Target, the bacterial ribonuclease VapC: MNAILVDAGPLVALLHRDDQHHRECVDALAGLHDSLVTVWPVVTEAMYLLNFSWRAQDALWELVLEETVRLLPLETEDYPRMQELMRKYRTLPMDLADAALVCVAERERIKRIFTLDRRDFSIYRPSKLGRFAIIP

Starting design, an 85-residue minibinder: MSEARLRAWLEFVRKIRKNPDSTAKLEIHLLRLAQAVDEGAPEAEVLEQIDRIVRDVRRKSTDPEFIADVEGYVAELLAEWRRRQ

Computed backbone of the complex, before any changes:
Amino acid sequence: MNAILVDAGPLVALLHRDDQHHRECVDALAGLHDSLVTVWPVVTEAMYLLNFSWRAQDALWELVLEETVRLLPLETEDYPRMQELMRKYRTLPMDLADAALVCVAERERIKRIFTLDRRDFSIYRPSKLGRFAIIP
Amino acid sequence: MSEARLRAWLEFVRKIRKNPDSTAKLEIHLLRLAQAVDEGAPEAEVLEQIDRIVRDVRRKSTDPEFIADVEGYVAELLAEWRRRQ
């Protein structure tokens, strides 16, 4: 699939113009030509981090509804793998959103991730994909 | 997206941020449109993005100068897309 996974950090940074990483994420987005995709746990985390601004949360909803950021489904068949990933990376620890991102990366064969958490995503090894290509 | 296009976008959003009707969402959508123009996206996709932006701005703002500024910018992007054909 010709897509880029996006983590909560860049979503928050793009929607909050005073975020210290706002410009970095704008510059990164300007270099991306493919669809942005994510998973519901990431959106939940981003909504929590944006709880200081109903306008920012509303803007995130509009990005999702307009498919500027497209949601990839999580199915019951994915849950055992997510649990396995959280067990494998328990010492980081890996949170639920990261487990969901790695799981769908494996399932959809997506290597590219838009994240501000280079440290953790440099450690993850999605099955049969090798290393993530981290953006920025 | 070219450095020139990114710089033009930056200048434009800096201009409109003075207006309270400007939002981060609008800026993101204008950036994606500028990118679609640079990559030679199909005309239908470009026109659809423009329509969404213009409808949203006209629905949310009553400031004619702000609306005209946004419409002017998207018109310039469409003109650029046409020159690349």

The site is mostly helical. A hydrophobic patch formed by target L14, L15, V26, L29, A30 and L63 is bordered by acidic E62 and E66, basic R17 and R23, and a loop running through L32 to D34. The binder lays helix 2 across the patch, with support from helices 1 and 3.

All structures and binding effects here are computed estimates that still need experimental testing. Each round modifies the template, meaning the best design so far.

## Round 1: positions 28 and 31

I28→F with L31→F is predicted to bind worse. In the template, binder I28 rests against target L14 and L63, and binder L31 against target L29 and A30. With both phenylalanines, the model finds no reliable binding arrangement. The rings may be too bulky for the patch, though their separate effects are unknown.

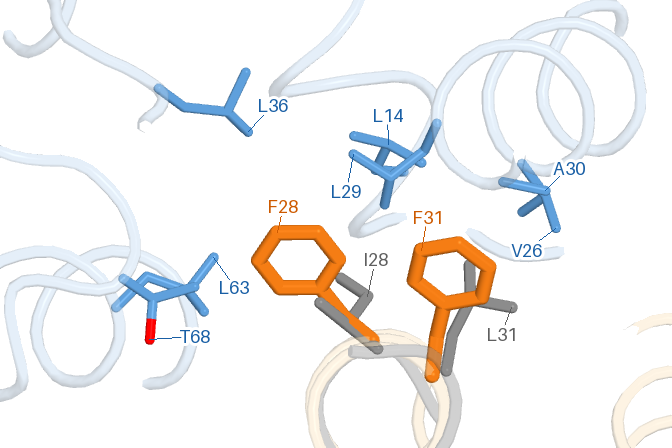
I28→F and L31→F near target L14, L29, A30 and L63, with old side chains gray, new ones orange and target residues blue. Here and below, any dashes link polar atoms that lie close in one sampled model; only those that persist from model to model count as bonds in the text.

## Round 2: positions 32 and 60

For R32→W with K60→F, the computed verdict is an impaired binder. Binder R32 touches target L29 and hydrogen-bonds to the backbone of target L32 and D34, while binder K60 forms a salt bridge with target E62. The variant cannot be placed confidently, plausibly because aromatics cannot reproduce those polar links.

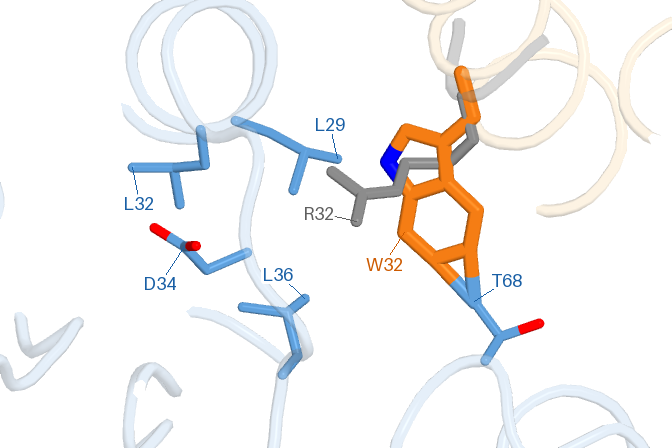
R32→W beside target L29, L32 and D34.

## Round 3: position 28

The predicted consequence of I28→T is a loss in complex formation, with no dependable pose. Threonine keeps isoleucine's branching but is shorter and carries a hydroxyl, probably a poor match for the greasy surface of target L14 and L63.

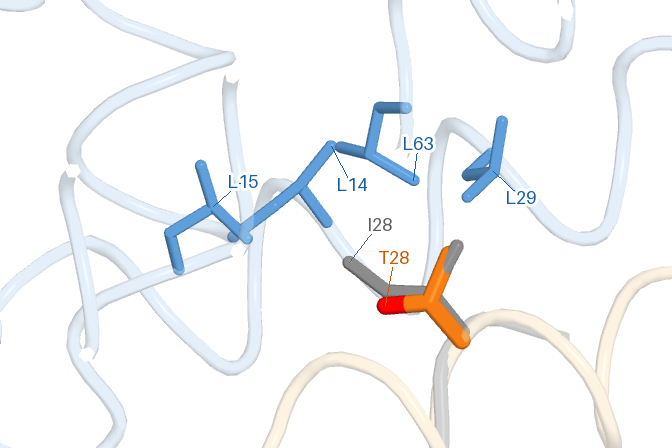
I28→T overlaid on the template's pose, near target L14, L15, L29 and L63.

## Round 4: position 31

In the model, L31→Y appears to compromise binding. The leucine fits against target L29 and A30, whereas the tyrosine variant has no convincing placement. Together with round 1, this suggests there is little room for a ring here.

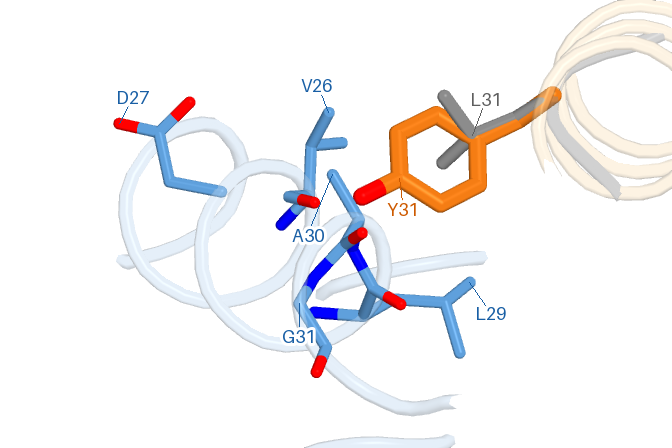
L31→Y overlaid on the template's pose, near target V26, L29 and A30.

## Round 5: positions 24 and 45

Under A24→L and E45→D, predicted affinity moves downward. Binder A24 nestles against target L15 and R17, while binder E45 has no lasting target contact. Docking becomes uncertain. Crowding by leucine is the likelier cause, but an effect of aspartate on helix 3 cannot be excluded.

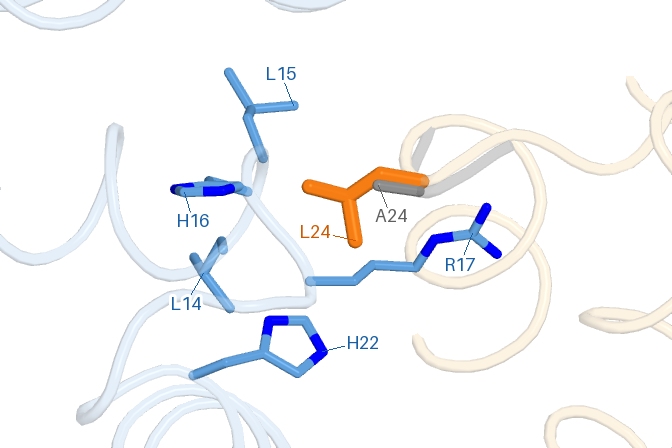
A24→L overlaid on the template's pose, near target L15 and R17.

## Round 6: positions 22 and 35

For S22→W with Q35→I, the computed call is worse. Binder S22, in a loop, only grazes target R17, but binder Q35 hydrogen-bonds to the backbone of target A30 and L32. Isoleucine's side chain cannot do that, and tryptophan adds considerable bulk. Either could explain why no reliable complex emerges.

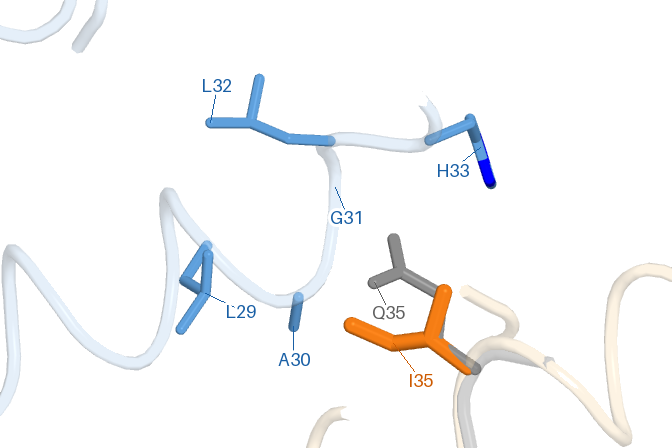
Q35→I overlaid on the template's pose, near target A30, L32 and H33.

## Round 7: positions 31 and 35

The L31→F, Q35→K variant is modelled as an impaired binder, again without a trustworthy pose. It alters both the packing against target L29 and A30 and the neighboring backbone hydrogen bonds. The ring may crowd the surface, and lysine may substitute poorly for an amide. The starting design remains the template.

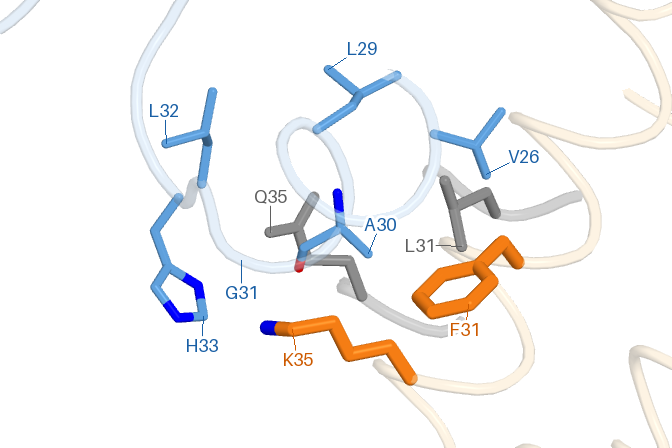
L31→F and Q35→K beside target L29, A30 and L32.

## Round 8: position 25

K25→A brings a large predicted gain in complex formation. The lysine lies against target E62 and L63 and forms salt bridges with target E62 and E66. Alanine gives up those bridges and sits against target A59 and E62. Meanwhile, binder H29 gains packing against target L63 and E66, and binder L31 loses touch with target A30.

The small side chain probably lets this part of helix 2 seat better, so a salt bridge need not be worth the space it takes. This variant becomes the template.

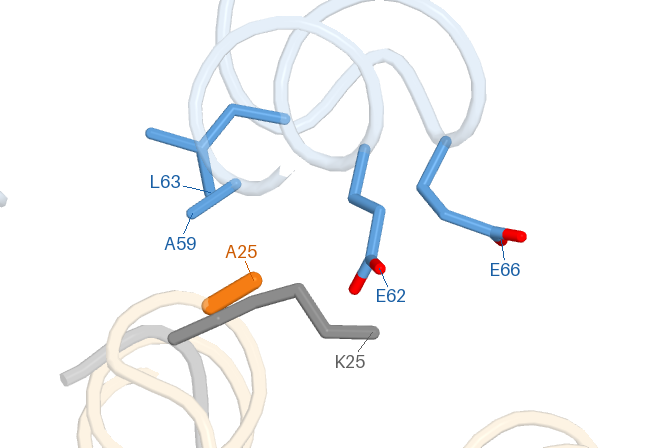
K25→A among target A59, E62, L63 and E66.

## Round 9: positions 22 and 28

S22→W with I28→F appears to compromise modelled binding severely. Binder S22 only brushes target R17, and binder I28 leans on target L63. Once both are replaced, the binder's placement is uncertain. Rounds 1 and 3 point toward position 28, although the tryptophan may contribute.

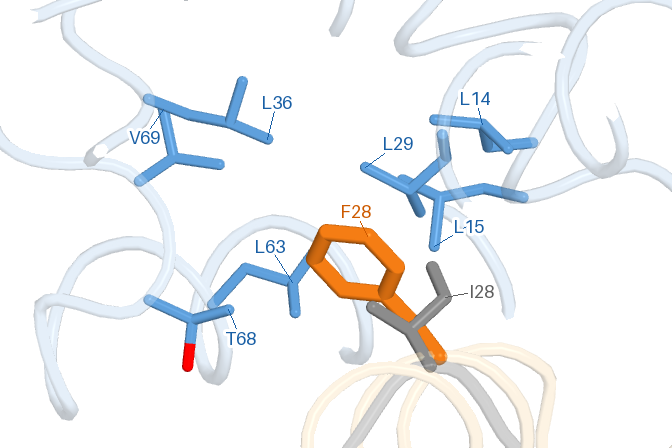
I28→F among target L14, L15, L29 and L63.

## Round 10: position 29

With H29→Y, expected affinity falls. Histidine contacts target L63, E66 and T68 and hydrogen-bonds to that threonine, while tyrosine keeps only the contact with E66. Its longer, hydroxyl-tipped ring may fit this spot less well.

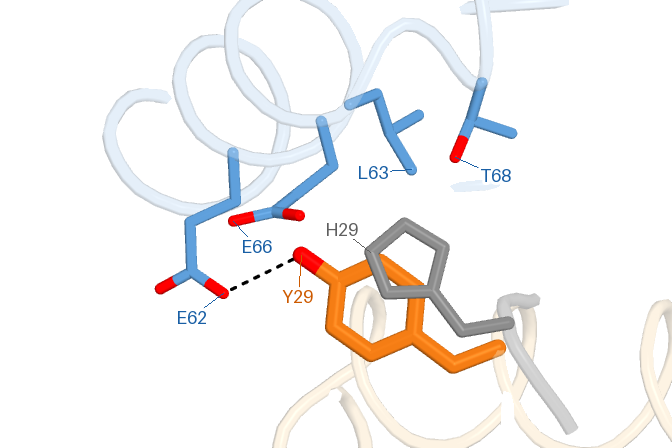
H29→Y beside target E62, L63, E66 and T68.

## Round 11: position 27

E27→D gets a predicted call of worse. The salt bridge to target R17 survives, and the backbone of binder T23 gains a hydrogen bond to the same arginine. However, the binder's own R17 loses its hydrogen bond to target H22. The shorter acid may force a local adjustment, but these contacts do not clearly explain the decline.

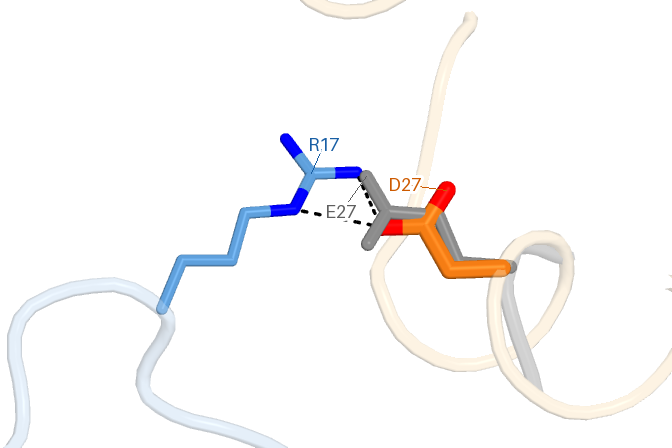
E27→D beside target R17.

## Round 12: position 32

The computed verdict on R32→D is a badly impaired binder with no reliable pose. Arginine donates hydrogen bonds to the backbone of target L32 and D34. Aspartate lacks both the reach and the donors, and its charge may be unwelcome near target D34.

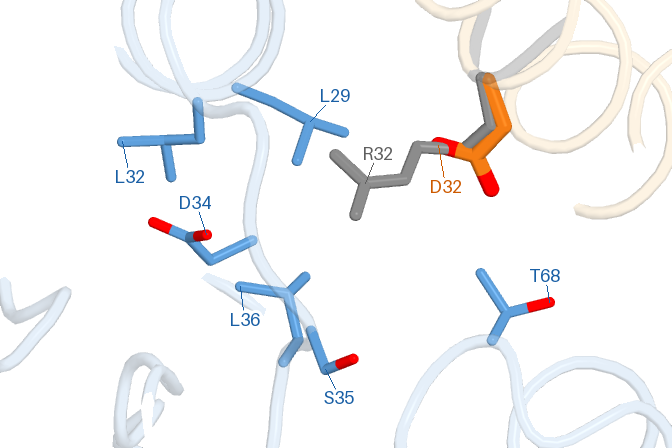
R32→D overlaid on the template's pose, near target L32 and D34.

## Round 13: position 1

M1→S means a large loss in predicted complex formation. Methionine lies against target A30, while serine makes no persistent contact. Binder L31 regains its contact with that alanine, apparently without compensating. Lost hydrophobic cover is a plausible cause, though it hardly explains so large a drop.

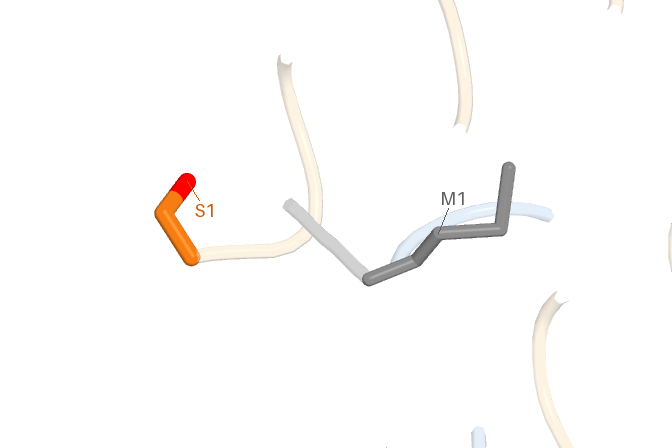
M1→S, with the old binder overlaid on the new pose.

## Round 14: positions 29 and 60

In the model, H29→F with K60→V appears to be roughly neutral. Binder F29 lies against target E62, L63 and E66 but lacks histidine's hydrogen bond to target T68. Valine loses the salt bridge to target E62, while binder R59 picks one up and binder R52 hydrogen-bonds to the backbone of target E66. Gains and losses may cancel, and the template stays.

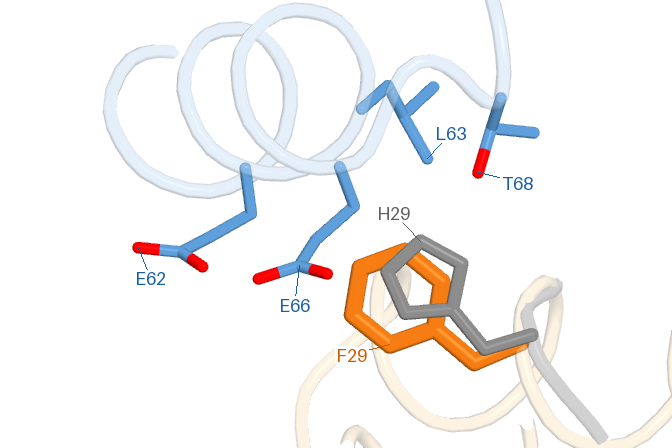
H29→F beside target E62, L63, E66 and T68.

## Round 15: position 32

Under R32→F, predicted affinity drops steeply and no convincing complex forms. Phenylalanine cannot replace arginine's hydrogen bonds to the backbone of target L32 and D34. Since aspartate also fares poorly, as does the pair containing tryptophan, this position seems to need a long hydrogen-bond donor.

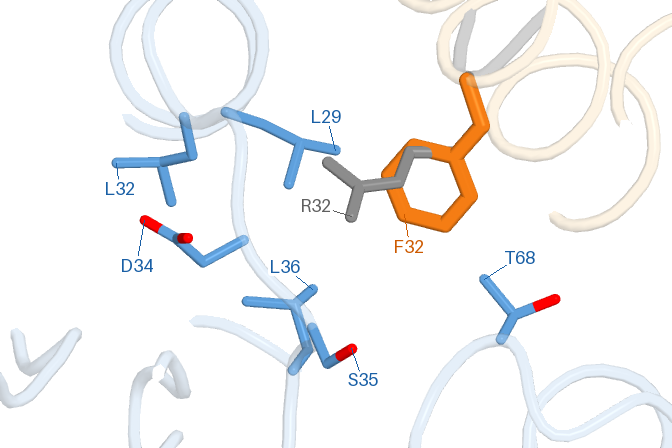
R32→F near target L29, L32 and D34.

## Round 16: positions 16 and 29

For I16→L with H29→F, the computed call is far worse. Neither side chain at binder position 16 keeps contact with the target, yet the binder shifts. Its residue 29 moves from target L63, E66 and T68 to target L29 and A30, and binder E39 loses contact with target H33. Because F29 stays in place in round 14, I16→L may be disturbing the binder's own packing, but it is not tested alone.

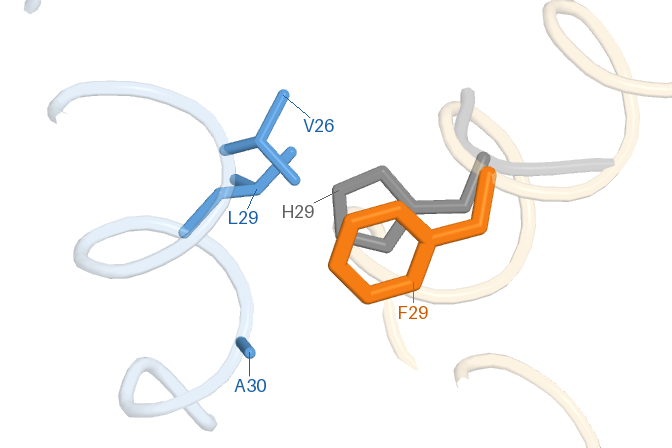
H29→F near target V26, L29 and A30, with the old binder overlaid on the new pose.

## Round 17: position 56

D56→H gives a predicted gain in complex formation. Aspartate puts a negative charge close to target E62, whereas histidine packs against target E62 and E66 and hydrogen-bonds to the latter. Binder H29 and R52 also gain hydrogen bonds to target E66, and binder A25 reaches target L63, although binder R17 loses its bond to target H22.

Relieving the repulsion probably lets helix 3 settle against the acidic edge. H56 joins A25 in the template.

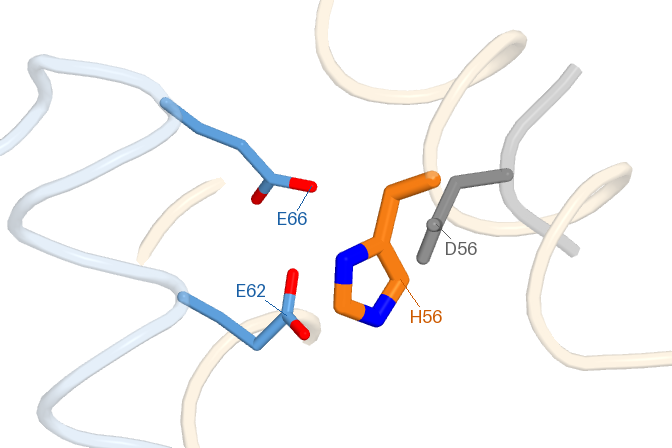
D56→H beside target E62 and E66.

## Round 18: positions 10 and 29

L10→R with H29→F appears to boost modelled binding greatly. Binder L10 scarcely reaches target R23. Arginine lies along it, despite their like charges, and forms a salt bridge with target D27. Binder F29 gives up histidine's hydrogen bonds to target E66 and T68 and spreads across target E62, L63 and E66.

Elsewhere, binder L6 meets target A30, binder R17 regains its bond to target H22, and binder R52 forms a salt bridge with target E66. Binder A25 loses contact with target L63, binder E27 its bridge to target R17, and binder H56 its hydrogen bond to target E66.

The new bridge to target D27 is an attractive explanation, but neither change is tested alone, so the credit belongs to the pair. Both are kept.

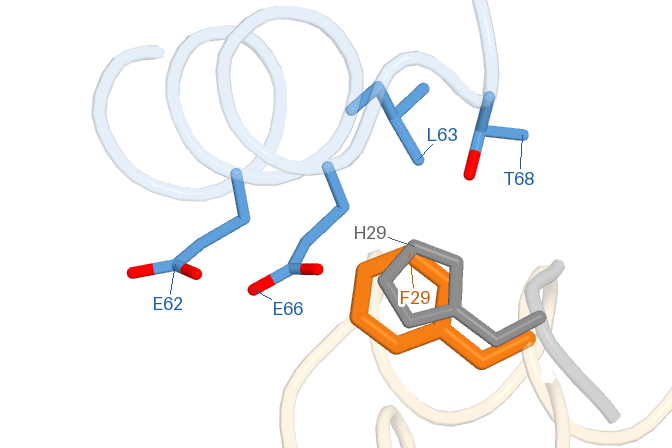
H29→F among target E62, L63, E66 and T68.

## What this target wants

The best design carries L10→R, K25→A, H29→F and D56→H. It has a confidently modelled interface and is predicted to bind far better than the start.

Its sequence: MSEARLRAWREFVRKIRKNPDSTAALEIFLLRLAQAVDEGAPEAEVLEQIDRIVRHVRRKSTDPEFIADVEGYVAELLAEWRRRQ

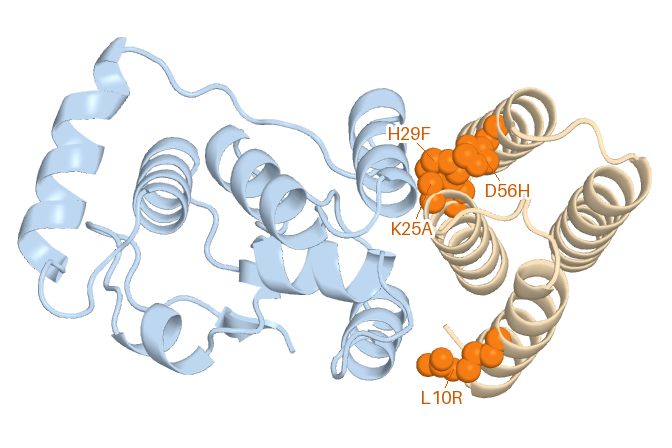
The whole final complex, with the target pale blue, the binder pale orange and side chains that differ from the start as orange spheres.

The predictions favor compact hydrophobic side chains where binder helix 2 crosses the patch: alanine at 24 and 25, isoleucine at 28 and leucine at 31. They favor keeping binder R32 and Q35 for hydrogen bonds to the target backbone, M1 against target A30, and glutamate over aspartate at binder position 27. Binder F29 depends on context and does best in the design that also has H56 and R10, the latter reaching target D27. Facing the target's acidic D58, E62 and E66, the favored helix 3 presents H56 surrounded by basic R52, R55, R59 and K60.

On the binder, the predictions argue against aromatics at 28, 31 or 32, threonine at 28, tyrosine at 29, a long lysine at 25, and aspartate at 32 or 56.